User: What is the target, and where is its site?

Reply: It is an ArsR family transcriptional regulator from a Candidatus Woesearchaeota archaeon, possibly a single domain. The site spans its strands and neighboring loops. Nothing here is measured in a lab: structures and outcomes alike are computed predictions.

User: The target sequence is: MLQTRRKEIMGILEKQEMTLKQLAEHFAITPKEISEDLKHISQTIKAGHKKLVQRWAVCNSCGFVFKERKRLSRPTKCPECRSEDISEQKFSIQ

The starting 88-residue minibinder is: MLDSERYRELMREVRRIGREFVRRYKELGESERRKLVKETRRQMVDLFRKYGVGERPEEIEKSPLFKRAFKRVVHAGVYSVHGEEVNI

In silico complex, binder last:
């Protein structure tokens, strides 16, 4: 189950960028479960000279970049301008 | 409010502003980048007012056309520098 799902996530992310929400919806699981899968995938792919990369979340109103976050959860409000107009982080494998 | 010719003119100017934004964004540190974003936002509000999108800055800034255009400009700059980042 998890090995098959993680292989499928890897295949998707090698072809396109996805958000946690998009992956969670695709597999009918929680974003937290996807986040755990991504952590395991990150470790696994290092041996193959591939890496899990991300485009950071950004505030569309003021340009604030959410680059210092350790968590994979979607930010809901900009700490600089308090806007809720935020583009979520996206993940891919290169 | 905008016919198709004026829309194309507006978008050409937005693209010009965007190219300059990206060029300057790459050259600046973090604190100056935030200042550049604010400067560029004002520049685009003035541009949109010139093309009749609205009268007041807050009105213009809430318009879907402005939001899409500004988002595109901001993303172009941000991801030109912060594209492929850090493994988790």
């Amino acid at each position: 189950m998890l090995q098959t799902r993680r292989k499928e996530i890897m295949g998707i992310l090698e072809k396109q960028e996805m958000t946690l929400k998009q992956l969670a919806e695709h597999f009918a699981i929680t974003p937290k479960e996807i986040s755990e899968d991504l952590k395991h995938i990150s470790q696994t792919i290092k041996a193959g000279h591939k890496k899990l990369v991300q485009r950071w979340a950004v505030c569309n109103s003021c340009g604030f970049v959410f680059k210092e976050r350790k968590r994979l959860s979607r930010p809901t409000k900009c700490p600089e301008c308090r806007s809720e107009d935020i583009s979520e982080q996206k993940f891919s494998i290169q | 409010m905008l016919d198709s010719e004026r829309y194309r003119e507006l978008m050409r100017e937005v693209r010009r502003i965007g190219r300059e934004f990206v060029r300057r964004y790459k050259e600046l540190g973090e604190s100056e980048r935030r200042k550049l974003v604010k400067e560029t936002r004002r520049q685009m509000v003035d541009l949109f007012r010139k093309y009749g999108v609205g009268e007041r800055p807050e009105e213009i800034e809430k318009s879907p056309l402005f939001k899409r255009a500004f988002k595109r400009v901001v993303h172009a700059g941000v991801y030109s520098v912060h594209g492929e980042e850090v493994n988790i």

The best design so far is the template. Binder E30 forms a salt bridge with target K67, E84 has no steady contact, and E85 grazes target L52 and V53. Is E30K/E84I/E85Q predicted to bind more strongly or more weakly?

Reply: Neither; predicted binding is equivalent, so the template stays. I84 meets target V53 and Q54, and Q85 hydrogen-bonds to Q54, perhaps offsetting the lost salt bridge.

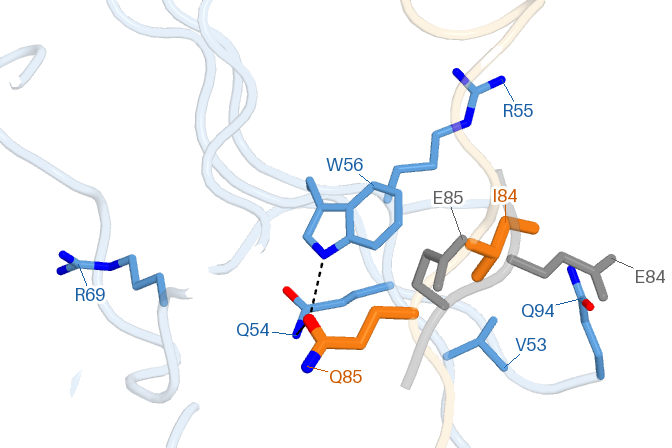
E84I/E85Q (old side chains gray, new orange) beside target V53, Q54 and W56 (blue). Dashes in these pictures mark polar contacts in a single prediction; the text follows the consensus of the predictions, so the two can differ.

User: Binder K71 touches target N60, H75 hydrogen-bonds to target N60 and S87, and Y79 to target W56's backbone. Can K71R/H75M/Y79N out-bind the template?

Reply: No, it is predicted to fall far short. No reliable pose emerges, possibly because those hydrogen bonds help seat the helix.

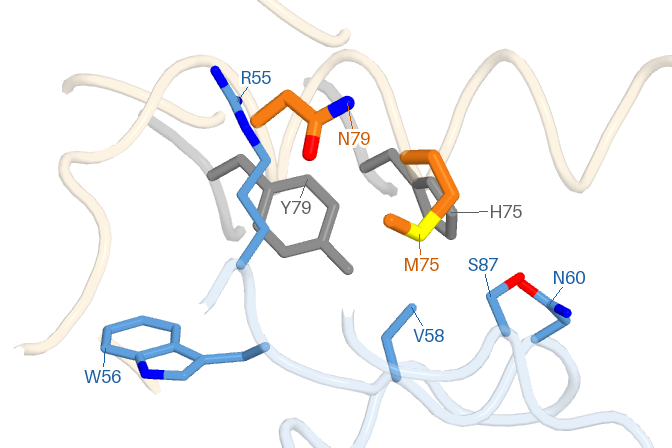
H75M/Y79N beside target W56, N60 and S87.

User: Binder Y25 and F70 skim the target, R41 bonds to target S61's backbone, and I88 touches target L38 and L72. Does Y25P/R41A/F70V/I88N leave binding intact?

Reply: No, predicted binding is badly impaired, and the pose is uncertain. Proline may disrupt binder helix 1, though its effect is not isolated.

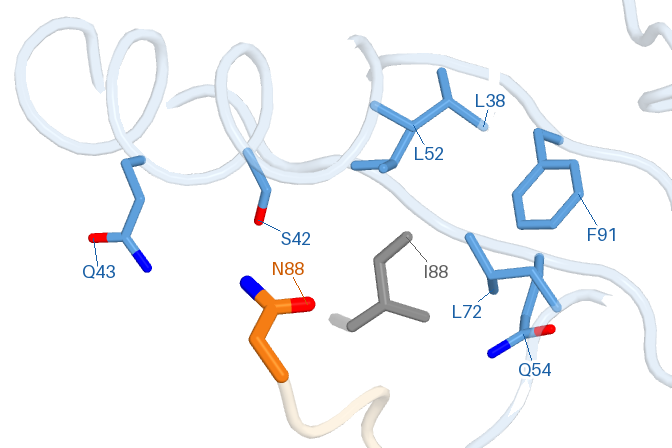
I88N, laid onto the earlier pose, near target L38 and L72.

User: Binder V74 grazes target V58, while Y79 lies against target R55 and I88 against target L72. Is V74A/Y79F/I88V stronger or weaker?

Reply: Much weaker in the prediction, with no dependable pose. Each mutation trims a side chain, which may loosen the fit.

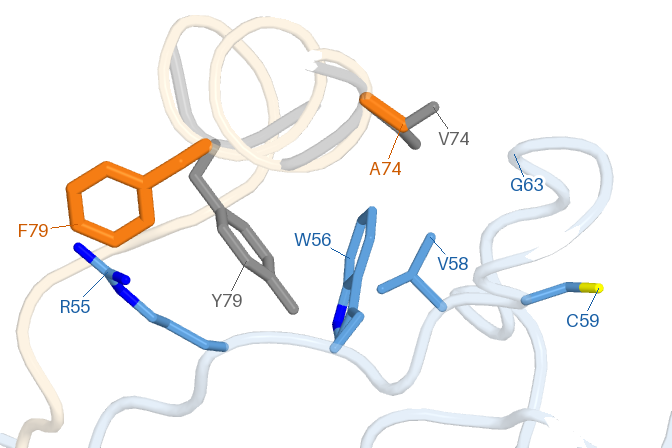
V74A/Y79F, laid onto the earlier pose, near target R55, W56 and V58.

User: Binder H82 and E85 only brush the target, E84 has no steady partner, and I88 touches target L38 and L72. Can H82Y/E84Y/E85K/I88Q out-bind the template?

Reply: Yes, by a large predicted margin, and it becomes the template. Y82 rests on target V65 and K67; Y84 covers target V53, Q54, R55 and Q94. K85 hydrogen-bonds to the backbones of target Q54 and R69, and binder N87 pairs with target L52, although Q88 makes little contact. The tail probably joins the target's sheet, with the tyrosines adding broad packing surfaces.

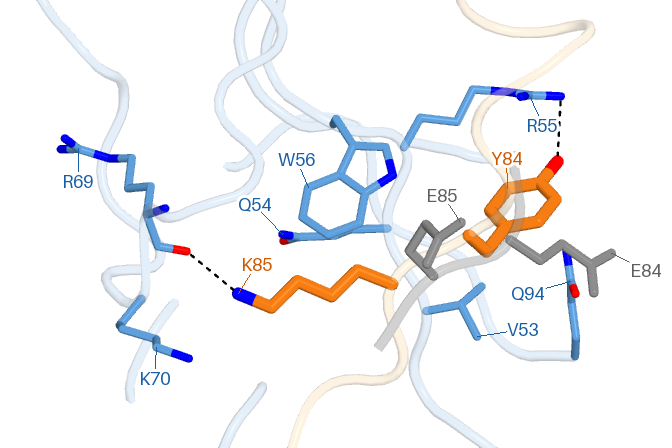
E84Y/E85K beside target V53, Q54, R55 and R69.

User: Binder Y25 grazes target V65, Y82 and K85 hold those new contacts, and V86 touches target K51. Does Y25R/Y82F/K85I/V86I leave binding intact?

Reply: No, modelled binding drops sharply. Without a trustworthy pose, contacts cannot explain why.

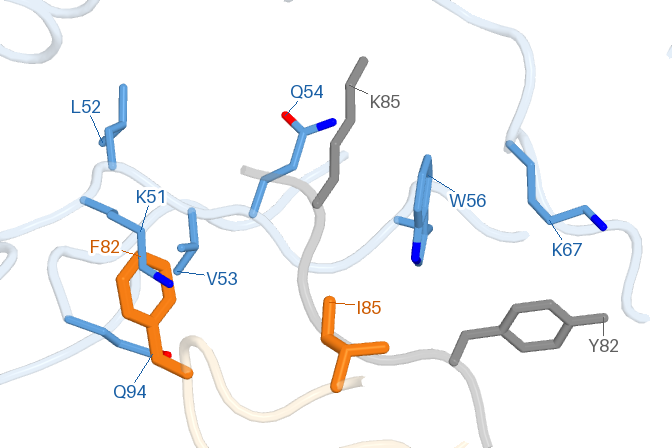
Y82F/K85I, laid onto the earlier pose, near target Q54, W56 and K67.

User: Binder G29 has no steady contact, Y82 and Y84 cover target V65 and R55 respectively, and N87 bonds to target L52 and Q54. Is G29S/Y82P/Y84H/N87V stronger or weaker?

Reply: Weaker, as predicted. V87 gains nonpolar contacts with target L72 and F91, but P82 loses its grip and H84 keeps only target V53. Losing both tyrosines may outweigh any gain.

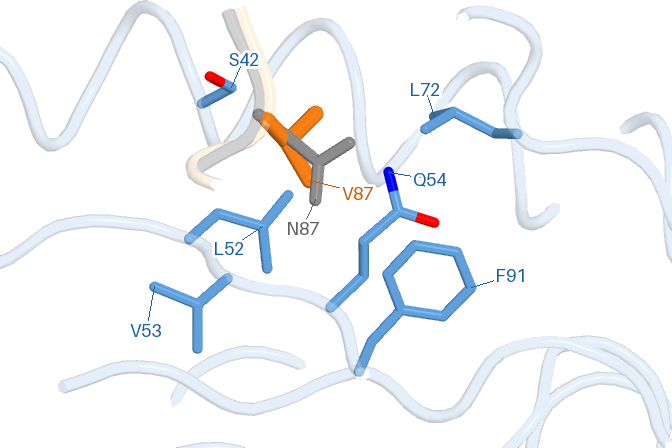
N87V beside target L52, L72 and F91.

User: Binder R34 forms a salt bridge with target E80, K71 touches target N60, and K85 bonds to target Q54 and R69. Can R34Q/K71S/K85L out-bind the template?

Reply: No, its computed binding falls far short, with no settled pose. Removing these long, positive side chains may cost polar contacts across the site.

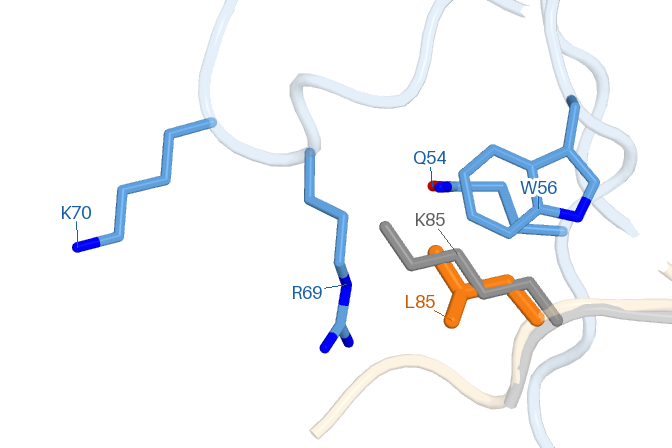
K85L beside target Q54, W56 and R69.

User: Binder Y25 skims target V65, V37 touches target C62, and Y84 reaches target R55 and Q94. Does Y25F/V37I/Y84I leave binding intact?

Reply: No, predicted binding is impaired. I37 adds target G63, but I84 misses R55 and Q94, and binder R34 loses its salt bridge. A branched side chain probably cannot cover what a ring does.

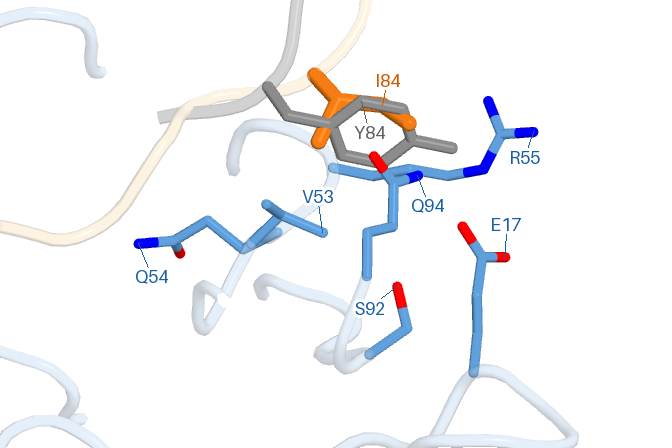
Y84I beside target V53, R55 and Q94.

User: Binder F70 touches target S61, Y82 target K67, Y84 target R55, and K85 target R69. Is F70N/Y82L/Y84L/K85T stronger or weaker?

Reply: It is predicted to be far weaker. N70 bonds to target N60's backbone, but those contacts all disappear, suggesting the replacements lack the reach.

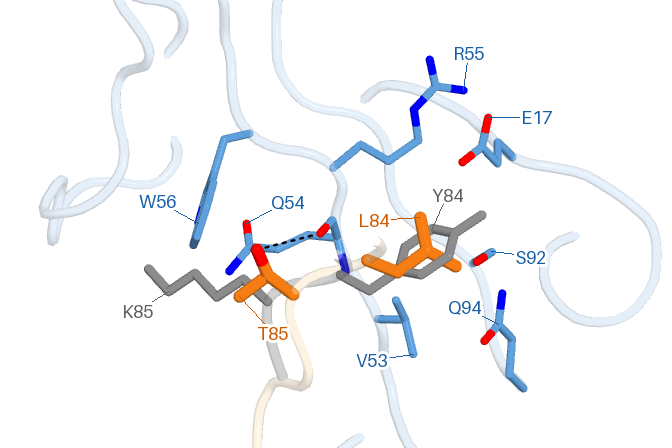
Y84L/K85T beside target V53, Q54 and R55.

User: Binder K67 grazes target D85, Y79 rests on target R55 and V58, and G83 skims target Q54 and W56. Can K67A/Y79S/G83A out-bind the template?

Reply: No, it is expected to fall far short. S79 only brushes R55, and the alanines add nothing. Lost aromatic packing is a plausible cause.

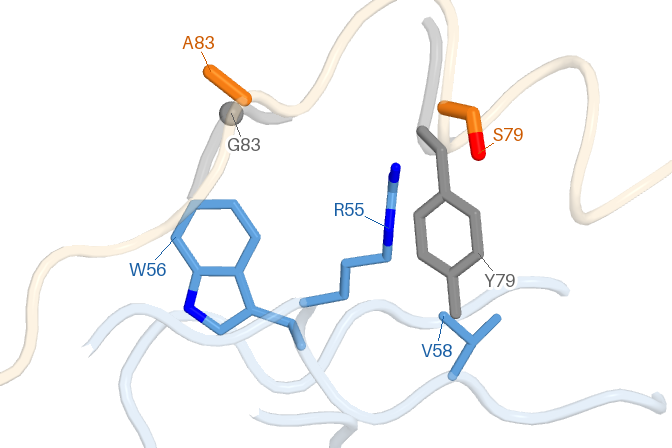
Y79S/G83A beside target R55, W56 and V58.

User: Binder R41 hydrogen-bonds to target S61, H75 to target N60 and S87, and K85 to target R69. Does R41K/H75Y/K85M leave binding intact?

Reply: No, modelled binding suffers greatly. Y75 and M85 still lie against the target, but those hydrogen bonds vanish, and packing apparently cannot replace them.

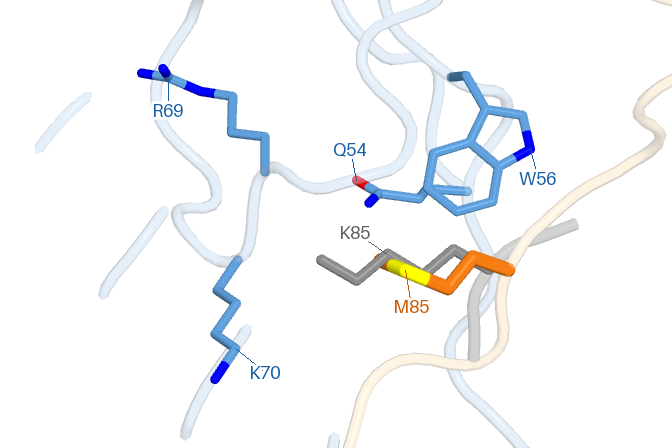
K85M beside target Q54, W56 and R69.

User: Binder Y84, K85 and N87 line the target strand from L52 to R55. Is Y84E/K85E/N87D stronger or weaker?

Reply: Weaker, by prediction. The tail slips: E84 takes over the backbone pairing with target Q54, E85 moves to target K51, and D87 detaches. Acidic residues seem ill suited to this partly nonpolar surface.

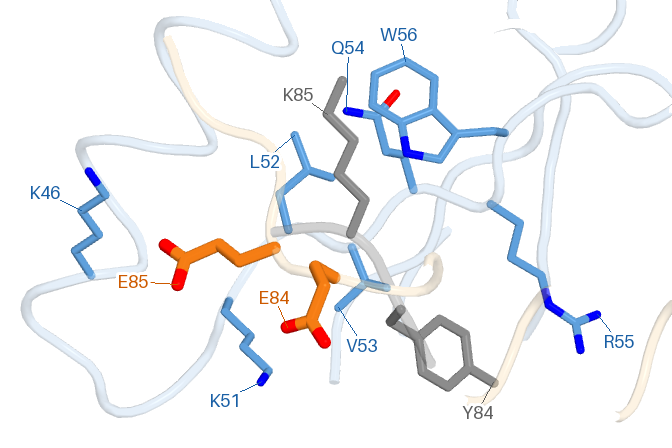
Y84E/K85E beside target K51, Q54 and R55.

User: Binder L28 has no steady contact, V74 grazes the target around V58, and N87 bonds to target L52 and Q54. Can L28A/V74L/N87V out-bind the template?

Reply: Yes, it is predicted to, and it becomes the template. L74 settles against target V58, N60 and G63. V87 keeps the backbone pairing with L52 and adds target V53, L72 and F91. Better nonpolar filling probably helps, now with the tyrosines retained, though no single mutation can take the credit.

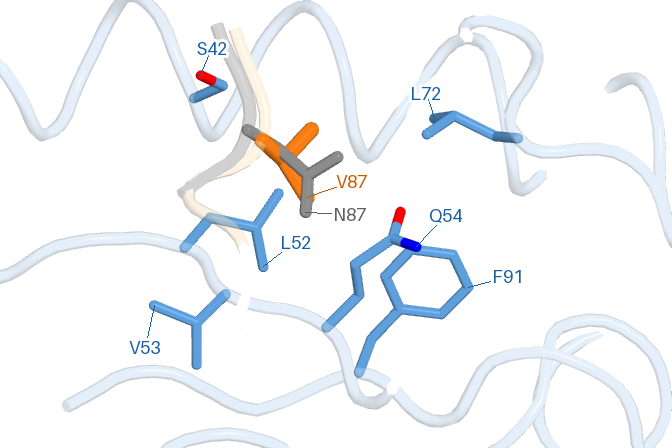
N87V among target L52, V53, L72 and F91.

User: Binder R34 pairs with target E80, V86 touches target K51, and V87 fills that nonpolar patch. Does R34K/V86A/V87G leave binding intact?

Reply: No, computed binding weakens. K34 keeps the salt bridge and G87 the backbone pairing, so lost valine packing is the likely cost.

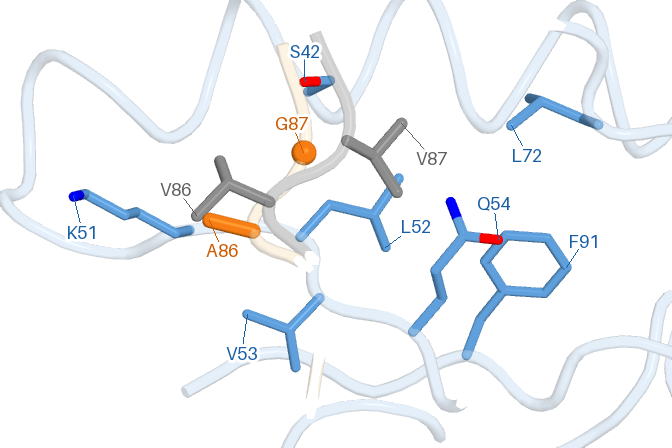
V86A/V87G beside target K51, L52 and F91.

User: Binder E30 pairs with target K67, R41 bonds to target N60 and S61, and Y84 to target E17 and R55. Is E30Q/R41L/Y84F stronger or weaker?

Reply: Neither; predicted binding is equivalent, and the template stays. Those polar contacts go, but F84 still covers target V53, R55 and Q94, suggesting the ring matters more than its hydroxyl.

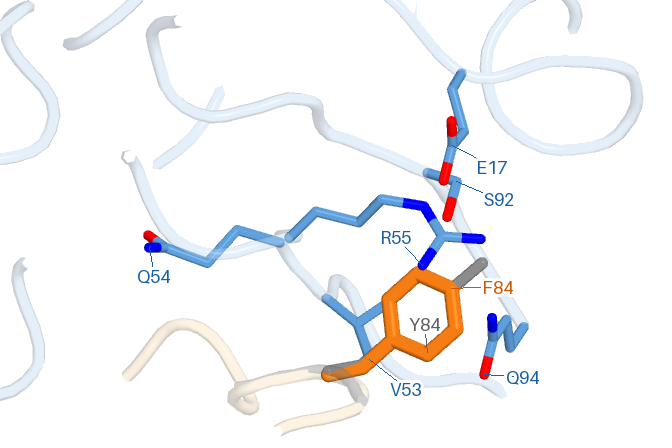
Y84F beside target E17, V53, R55 and Q94.

User: Binder H75 bonds to target N60 and S87, while Y84, K85 and V87 grip the target strand. Can H75R/Y84E/K85E/V87D out-bind the template?

Reply: No, the prediction puts it far behind. R75 keeps only S87, E84 only target V53, and D87 lets go. A charge probably fits poorly beside target L72 and F91.

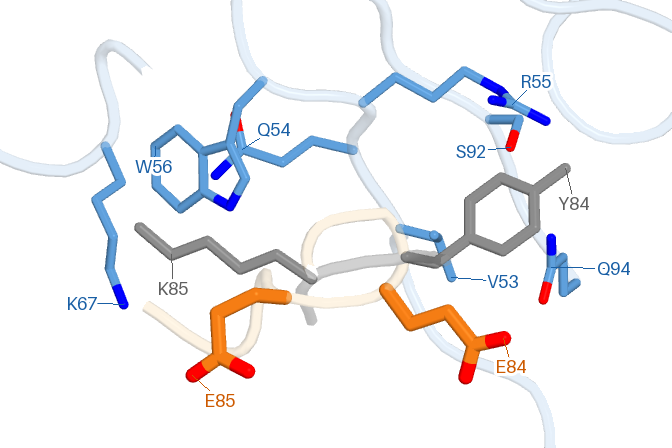
Y84E/K85E beside target V53, Q54 and W56.

User: Binder Y7, L10 and E27, in helix 1, have no steady target contacts. Does Y7R/L10I/E27K leave binding intact?

Reply: Yes, predicted binding is essentially untouched, presumably because the replacements also stay off the interface. The template is unchanged.

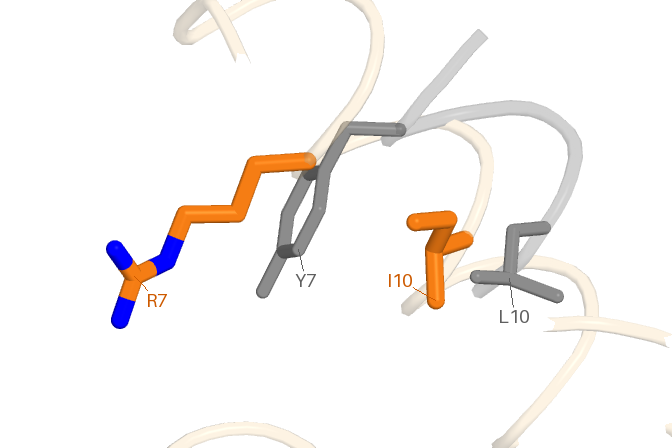
Y7R/L10I, with no target residue close enough to draw.

User: Binder K71 touches target N60, L74 target V58, N60 and G63, and Y79 target R55, W56 and V58. Is K71R/L74F/Y79W stronger or weaker?

Reply: Neither; modelled binding ties, so the template stays. R71 adds a salt bridge with target D85, F74 keeps the same partners, and W79 retains only R55. Gains and losses may cancel.

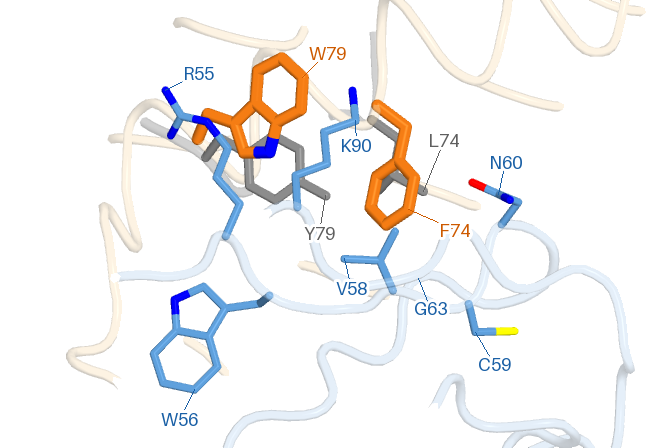
L74F/Y79W beside target R55, V58 and N60.

User: Which design is best overall?

Reply: The one carrying L28A/V74L/H82Y/E84Y/E85K/N87V/I88Q, predicted to bind far better than the start, with a confidently modelled interface: MLDSERYRELMREVRRIGREFVRRYKEAGESERRKLVKETRRQMVDLFRKYGVGERPEEIEKSPLFKRAFKRVLHAGVYSVYGYKVVQ

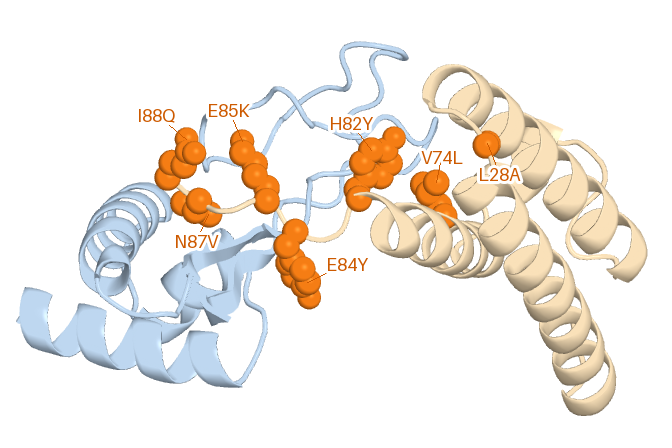
The final complex, with the target pale blue, the binder pale orange and mutated side chains as orange spheres.

User: What does this target want from a binder?

Reply: The predictions favor an interface carried by binder helix 4 and a tail whose backbone pairs with target L52 and Q54. Because mutations come in groups, individual preferences are inferences.

On the helix, they favor a large nonpolar residue at 74, histidine at 75 for target N60 and S87, tyrosine or possibly tryptophan at 79 against target R55, and tyrosine at 82 over target V65 and K67. In the tail, they favor tyrosine or phenylalanine at 84, lysine at 85 reaching target R69's backbone, and valines at 86 and 87, the latter against target L72 and F91.

Binder R34's salt bridge with target E80 persists in the best design, while the polar contacts of E30 and R41 appear dispensable. The predictions disfavor an acidic tail, helix prolines, and smaller side chains at 79, 82, 84 or 87.